A nanobody against Desulfuromonas acylphosphatase

The target was acylphosphatase from Desulfuromonas, and the binder was a nanobody (VHH) of 122 residues. All structures and binding effects described here were predicted by computer, and none was measured in a laboratory.

Target sequence: MNLIRATLRISGRVQGVGYRNFVQQSATSFALTGWARNCTDGDVEVVVEGEEGDIRHLINCCQQGPSRAQVDKVNMSLSAHTGEFGSFSIRY

Starting design: QVQLQESGGGLVQAGGSLRLSCAASGNILSIWLWGWYRQAPGKEREFVASISDGGSTNYADSVKGRFTISRDNAKNTVYLQMNSLKPEDTAVYYCAVLTVVSEERYELESYWGQGTQVTVSS

Predicted starting complex, target first:
């Protein structure tokens, strides 16, 4: 088991298309914790913690996005798992 | 900068096989995750398969048992072997990578290929 944190910045047509809810549903299904929020520049930011294999599955979902989304780019950084989150939430 | 070059698409009869390739070039430190996605006309982009730097694979349910992802690290190339092709596999197939851009900060960035057309006739 390799617990990590990933911080993602997703660019494209990703706001107003159900993207954060899609990410929350996907993350919850993998038992991942963290949050997703809309950024003022039109990007979505995701902070997620959990098992590395499950995070890789989430990243596949993030690249796909929901049907109305167009994902152009993902920037990511990896860091140490903190255990600070109890669930996966949407931040406003 | 990373460039992805896809090849191997084409026209094939139902039940046939194709092998897609995607070669990465440019200023590459390492590739953390390779992925294949597809998009049919009038439909959303769909995840097909992925392979990690450690060799772990993941497949969409619609292609399990028919498609195999593999890679050649020495050539910075990922492959998608597609067997038992069906008309519903018809799509533009895109290669995507998540590549390390800063080892110092553990930062990664995604890149997409331009896509290769796969057409499966009945």
């Amino acid at each position: 088991m390799n617990l990590i944190r990933a911080t993602l910045r997703i660019s494209g047509r990703v706001q107003g298309v159900g993207y954060r809810n899609f990410v929350q549903q996907s993350a919850t299904s993998f038992a991942l914790t963290g949050w997703a929020r809309n950024c003022t520049d039109g990007d979505v930011e995701v902070v997620v913690e959990g098992e590395e294999g499950d995070i890789r599955h989430l990243i596949n979902c993030c690249q796909q996005g929901p049907s109305r989304a167009q994902v152009d780019k993902v920037n990511m950084s990896l860091s140490a798992h903190t255990g600070e989150f109890g669930s996966f939430s949407i931040r406003y | 900068q990373v460039q992805l070059q896809e090849s191997g698409g084409g026209l094939v009869q139902a039940g046939g096989s194709l092998r897609l390739s995607c070669a990465a070039s440019g200023n590459i430190l390492s590739i953390w995750l390779w992925g294949w996605y597809r998009q049919a006309p009038g439909k959303e982009r769909e995840f097909v398969a992925s392979i990690s730097d450690g060799g772990s694979t993941n497949y969409a349910d619609s292609v399990k048992g028919r498609f195999t992802i593999s890679r050649d690290n020495a050539k910075n190339t990922v492959y998608l072997q597609m067997n038992s092709l069906k008309p519903e596999d018809t799509a533009v197939y895109y290669c995507a990578v998540l590549t390390v851009v800063s080892e110092e900060r553990y930062e990664l960035e995604s890149y997409w290929g331009q896509g290769t057309q796969v057409t499966v006739s009945s």

Residues are numbered sequentially along each chain, not by an antibody scheme. The starting design lay across a helix and a neighboring strand of the target. The binder's CDR3 ran alongside the strand, with Y106, L108 and S110 making backbone hydrogen bonds to target L78, M76 and V74. Binder W32 and L98 reached hydrophobic residues of both helix and strand, including I59 and M76. CDR2 met the helix, where binder D53 formed a salt bridge with target R56, and framework residues covered target N60, Q63, Q64 and S67. Each round mutated the current lead, the best design up to that point, and was compared with it.

Round 1. N58D/L98F changed a CDR2 residue resting against target H57 and a CDR3 residue touching target I59 and M76. By the model, the variant was far more likely to bind, and it became the current lead. D58 hydrogen-bonded to H57, while F98 extended its reach to target Q63 and V74. Binder Y37 and S110 also gained hydrogen bonds, to target N60 and K73. The larger ring probably filled the space between helix and strand better, although the two mutations were not tested separately.

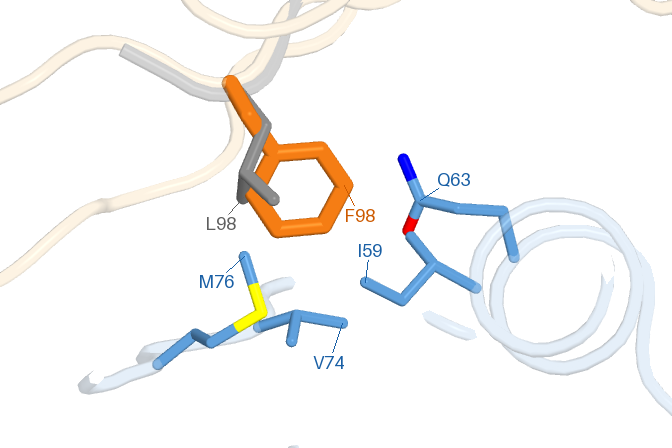
L98F beside target I59, Q63, V74 and M76, with the old side chain gray, the new one orange and target residues blue. Each close-up shows one of several predicted models, with close polar atoms joined by dashes; only those that persist from model to model count as bonds in the text.

Round 2. R105D/S110Y altered two CDR3 positions. R105 only grazed target S77 and L78, whereas S110 bonded to target K73 and held V74 through both backbone and side chain. The model judged the pair far less likely to bind, and it was dropped. No reliable pose emerged. Tyrosine may have been too bulky for the serine's place, but the charge reversal could also have contributed.

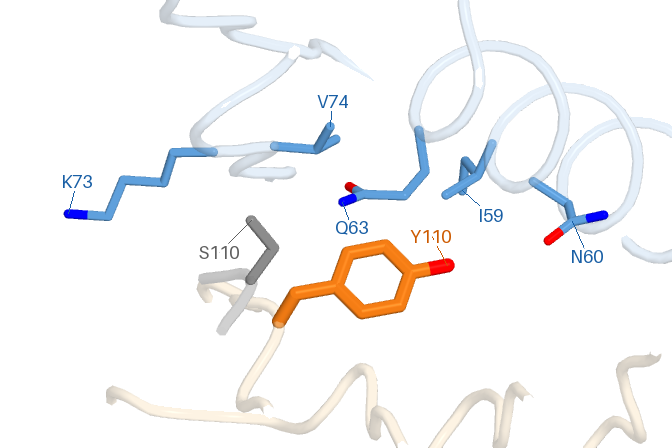
S110Y with target I59, N60, Q63, K73 and V74.

Round 3. Y106R/E109Q replaced a CDR3 tyrosine that lay against target L78, paired with its backbone, and a glutamate that formed a salt bridge with target K73. The predicted likelihood of binding stayed about the same, so the lead stood. R106 kept the tyrosine's contacts. Q109 still touched K73 but, being neutral, made no salt bridge, and binder S110 lost its bond to that lysine.

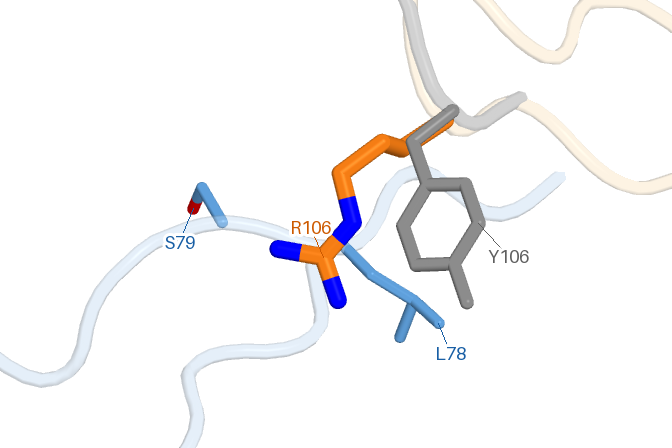
Y106R next to target L78 and S79.

Round 4. E107F put an aromatic ring in CDR3 where glutamate had only brushed target M76 and S77. This design was less likely to bind, by the model, and was set aside. F107 lay against target N75, M76 and S77, so added contact brought no benefit. Perhaps the polar N75 and S77 made poor partners for a hydrophobic ring.

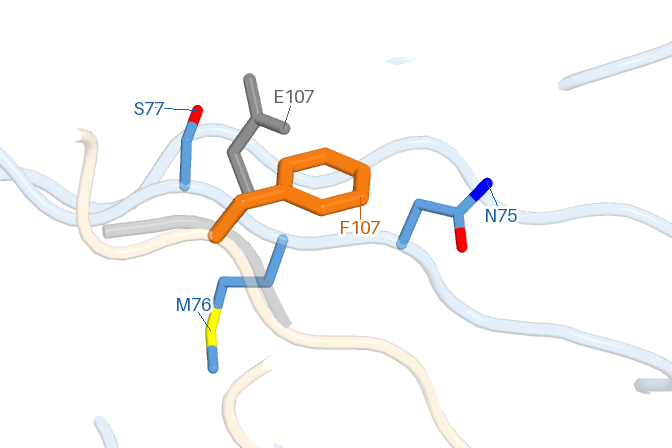
E107F alongside target N75, M76 and S77.

Round 5. W32Q/E107W changed the CDR1 tryptophan, which covered target R56, I59, M76 and L78 and made a backbone hydrogen bond to R56, together with the lightly engaged E107. Binding became far less likely in the model, and neither mutation was kept. The binder could not be placed with confidence. Losing a broad ring from a hydrophobic patch is a plausible cause, though an aromatic residue at 107 had already fared poorly alone.

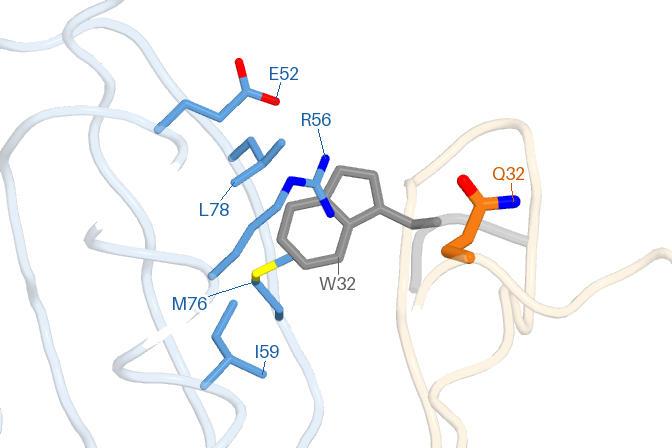
W32Q among target E52, R56, I59, M76 and L78.

Round 6. Y106R was tried by itself, replacing the tyrosine that touched target L78 and bonded to its backbone. The model found this variant more likely to bind, and it took over as the current lead. Arginine preserved both interactions, presumably laying the hydrocarbon part of its side chain against the leucine. The unchanged contacts did not explain the gain.

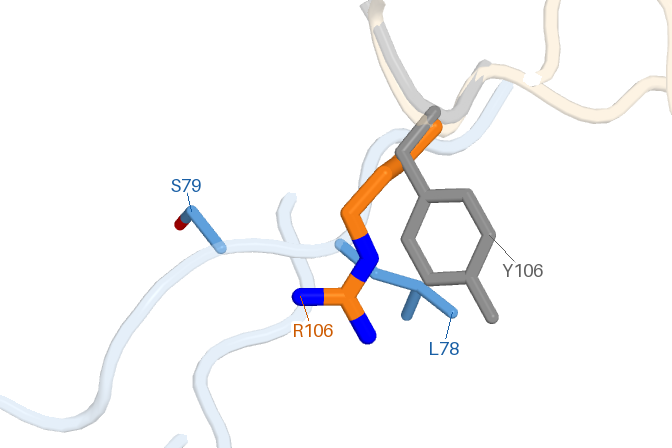
Y106R with target L78 and S79.

Round 7. F98Y/E107P added a hydroxyl to the ring lying against target I59, Q63, V74 and M76, and put proline at a position with only glancing contact. The result was far less likely to bind, by the model, and was discarded. It had no dependable pose. A hydroxyl may be costly to bury in those largely nonpolar surroundings, and proline may have distorted the paired stretch of CDR3. Either could account for the loss.

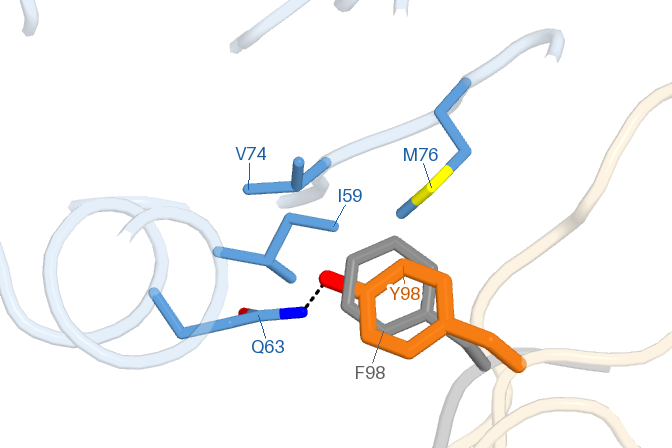
F98Y surrounded by target I59, Q63, V74 and M76.

Round 8. L33Q/S102N changed a CDR1 leucine that in the current lead only skimmed target R56, I59 and N60, and a CDR3 serine with no persistent target contact. Together they made binding more likely, by the model, and both were carried forward. Q33 hydrogen-bonded to R56 and N60, and binder W112 gained contact with target D72, while N102 stayed clear of the target. An amide suited to its polar neighbors is the likelier explanation, though L33Q was never isolated.

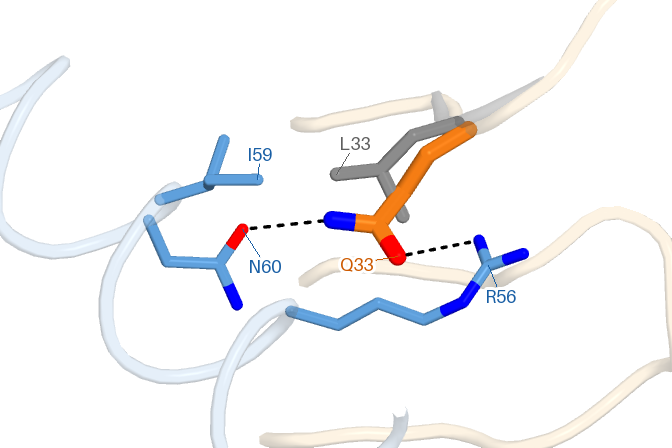
L33Q facing target R56, I59 and N60.

Round 9. E109Q/S110L replaced the glutamate paired with target K73 and the serine bonded to K73 and V74. The model rated the variant less likely to bind, and the lead was retained. Q109 only grazed the strand. L110 kept the backbone pairing with V74 and reached target Q63, but lost the serine's other hydrogen bonds, and binder W112 left target D72. Added hydrophobic contact apparently did not repay these losses.

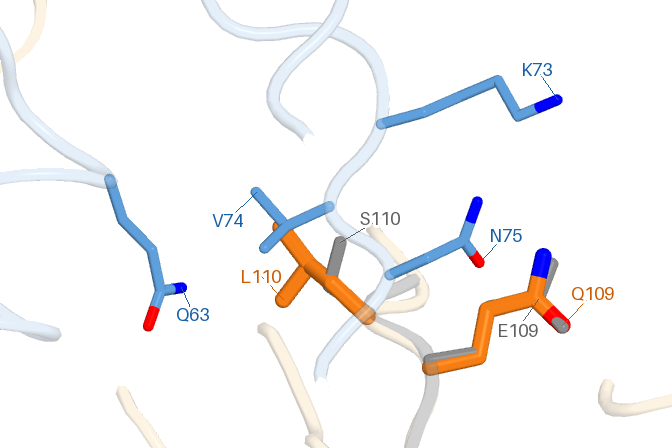
S110L and E109Q with target Q63, K73, V74 and N75.

Round 10. E109Q alone removed the charge from the binder's partner for target K73. By the model, binding was about as likely as before, and the mutation was not adopted. Q109 still touched K73, but the salt bridge disappeared, as did the contacts of binder S110 with K73 and W112 with D72. These seemed dispensable here, which pointed to S110L as the main liability in round 9.

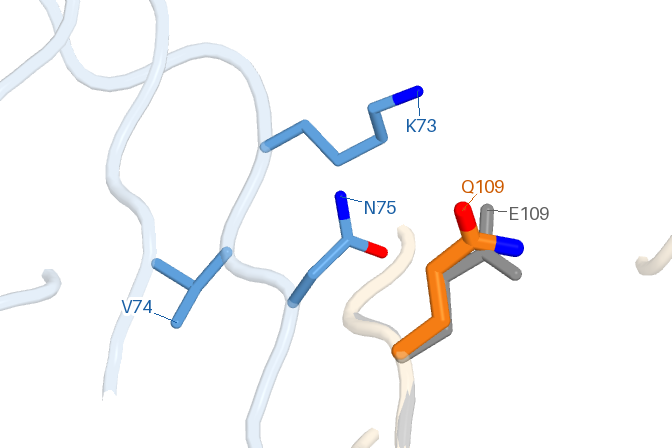
E109Q near target K73, V74 and N75.

Round 11. R106S shortened the side chain lying against target L78, at a position also paired with that residue's backbone. The model saw no real change in the likelihood of binding, and R106 stayed. Serine kept the backbone bond but lost the side-chain contact, while binder E107 gained a hydrogen bond to target S77. Arginine itself therefore seemed unnecessary, although the new bond may have compensated.

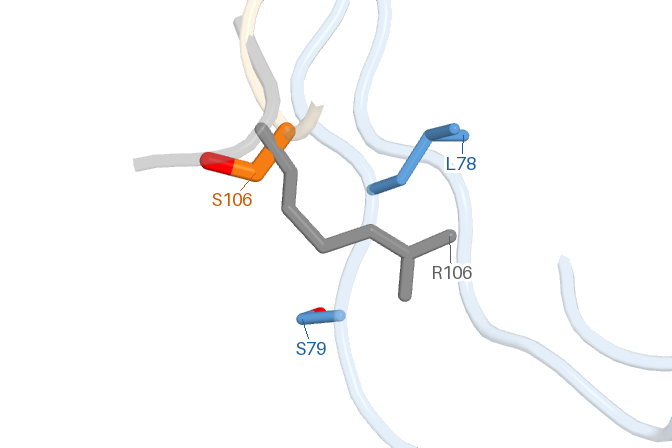
R106S beside target L78 and S79.

Round 12. S110V exchanged the serine bonded to target K73 and V74 for a small, branched, nonpolar residue. That left the design less likely to bind, by the model, and it was rejected. Valine kept the backbone pairing with V74 but lost the other hydrogen bonds, and binder E109 parted from K73. New bonds from binder Y37 and D58 to the helix did not make up the difference. This single change suggested that the serine's hydroxyl, its compact shape or both mattered.

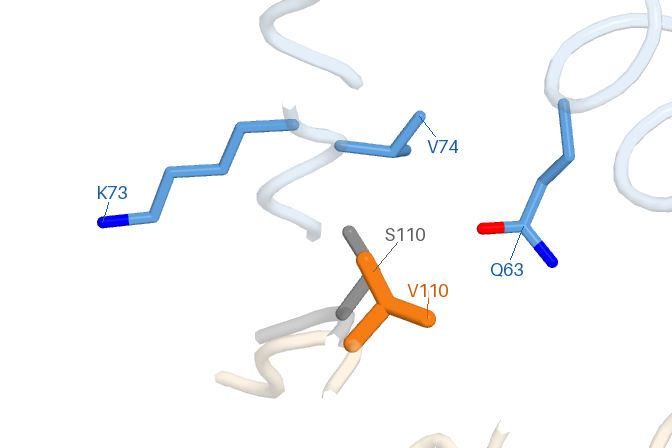
S110V with target Q63, K73 and V74.

Round 13. E109S/S110Y put a small residue in place of the salt-bridging glutamate and a large one in place of the serine holding target V74. The model made this combination far less likely to bind, and it went no further. S109 bonded to target N75, and Y110 touched Q63 and V74 but lacked the serine's side-chain bond. Binder W112 lost its hold on target V71 and D72, suggesting that the bulky ring disturbed this end of the interface.

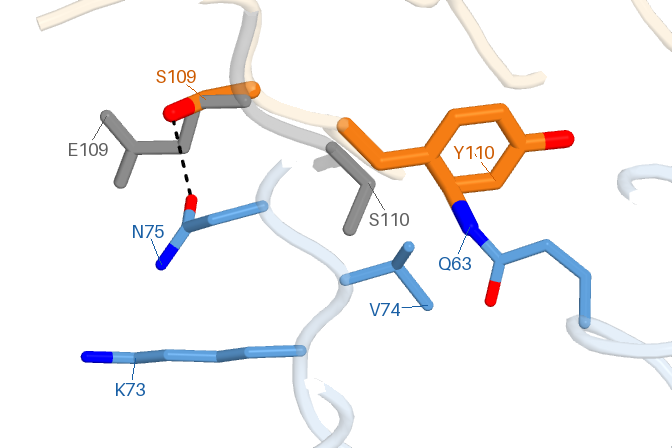
S110Y and E109S near target Q63, K73, V74 and N75.

Round 14. E109D/S110N made conservative changes to the same residues, which engaged target K73 and V74. The variant came out less likely to bind in the model, leaving the lead in place. D109 bonded to target N75 instead of K73. N110 preserved the hydrogen bonds to V74, yet binder W112 again lost V71 and D72. Hydrogen bonding alone was apparently not enough, though either the larger asparagine or the shorter acid could have been responsible.

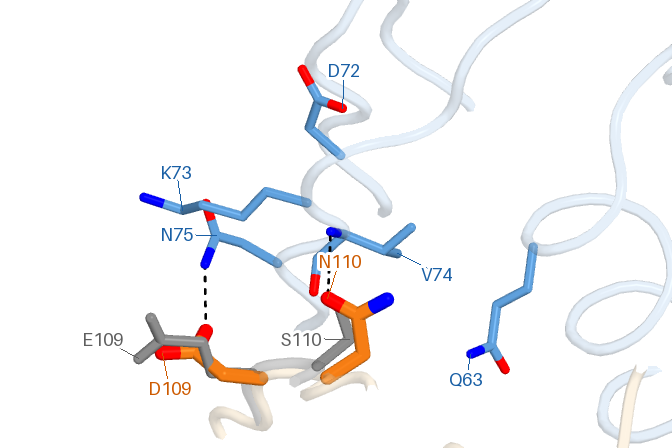
S110N and E109D with target Q63, D72, K73, V74 and N75.

Round 15. Q33D/F98E placed acids at the glutamine bonded to target R56 and N60 and at the phenylalanine touching I59, Q63, V74 and M76. By the model, the design was far less likely to bind, and it was abandoned. No convincing pose was found. Burying a charge in the ring's hydrophobic site was the more obvious cost, but the share due to Q33D remained unknown.

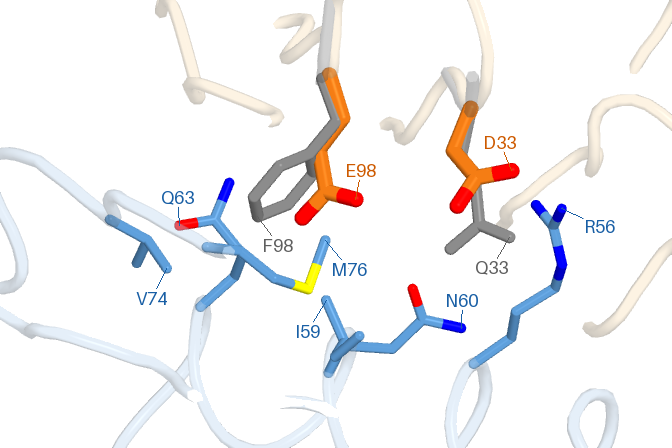
F98E and Q33D, overlaid on the lead's pose, with target R56, I59, N60, Q63, V74 and M76.

Round 16. Y111W enlarged a CDR3 aromatic residue that made only faint contact with target K73. The modelled chance of binding was essentially unchanged, and tyrosine was kept. Tryptophan touched K73 just as lightly, so the extra surface probably had little to engage.

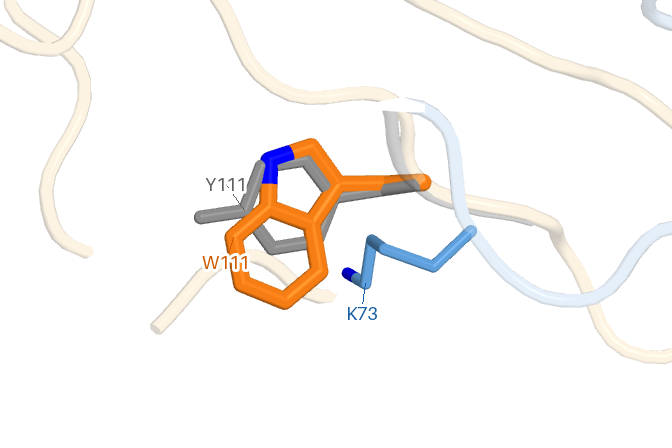
Y111W near target K73.

Round 17. D58G/L108Q removed the side chain bonded to target H57 and replaced a CDR3 leucine that touched M76 and L78 and paired with the M76 backbone. The variant was about as likely to bind, by the model, and did not displace the lead. G58 made no lasting contact, while Q108 kept the leucine's interactions. The H57 bond thus looked expendable, hinting that L98F had mattered more in round 1.

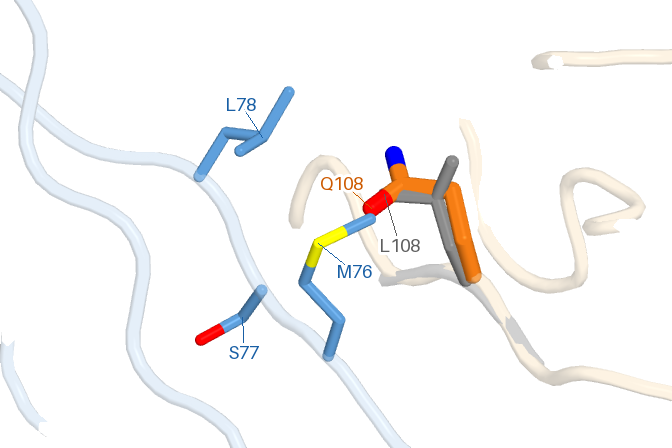
L108Q against target M76, S77 and L78.

Round 18. Q33H/L108V changed the residue bonded to target R56 and N60 and trimmed the leucine resting on M76 and L78. The model found binding neither more nor less likely to any clear degree, so the lead remained. Histidine reproduced the glutamine's hydrogen bonds, and valine kept the M76 pairing but no longer reached L78. Binder F98 lost contact with M76, and binder D53 came near the like-charged target E52. The preserved hydrogen bonds may explain why these shifts were tolerated.

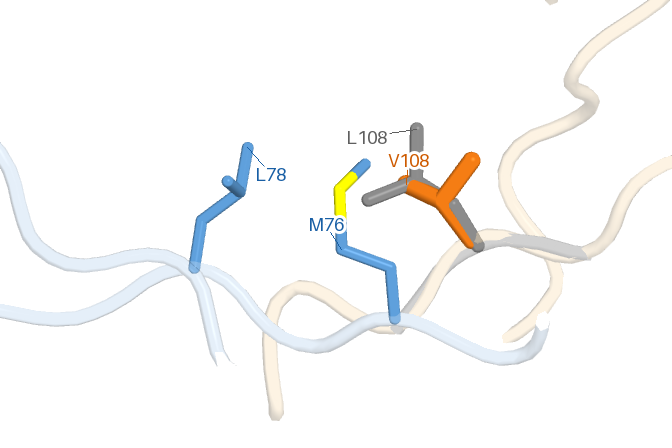
L108V with target M76 and L78.

The best design overall was the lead from round 8, carrying L33Q/N58D/L98F/S102N/Y106R. By the model, it was far more likely to bind than the starting design, and its interface was predicted with confidence.

Final design: QVQLQESGGGLVQAGGSLRLSCAASGNILSIWQWGWYRQAPGKEREFVASISDGGSTDYADSVKGRFTISRDNAKNTVYLQMNSLKPEDTAVYYCAVFTVVNEERRELESYWGQGTQVTVSS

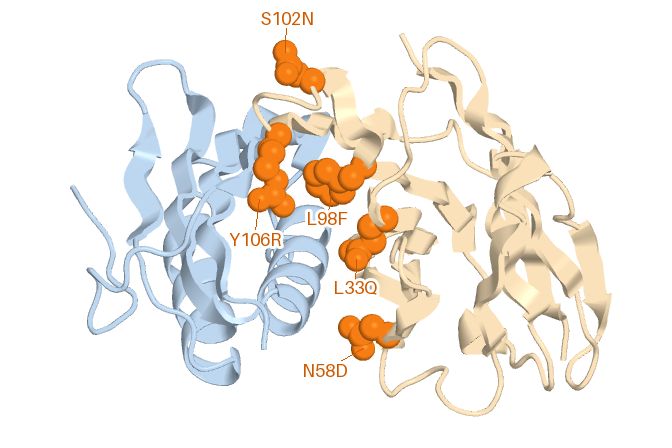
The whole final complex, with the target pale blue, the binder pale orange and side chains that differ from the start as orange spheres.

For this target, the predictions favored a binder that covered the hydrophobic surface formed by I59, V74, M76 and L78 with aromatic side chains, here W32 and F98. Variants that made either more polar fared badly, though always alongside a second mutation. Target R56 and N60 appeared to suit a hydrogen-bonding residue at binder position 33, glutamine or histidine, with the untested D53 supplying a salt bridge to R56.

Along the target strand, the predictions favored backbone pairing through binder positions 106, 108 and 110. The first two tolerated varied side chains, with arginine preferred to tyrosine at 106 and serine about as good as arginine. Position 110 favored the small, polar serine, since every variant that replaced it was less likely to bind in the model. The bond to target H57 and the salt bridge to K73 appeared optional. The changes to avoid were bulk at 110, an aromatic ring at 107 and, with less certainty, proline in the paired stretch or polar groups in place of the central rings.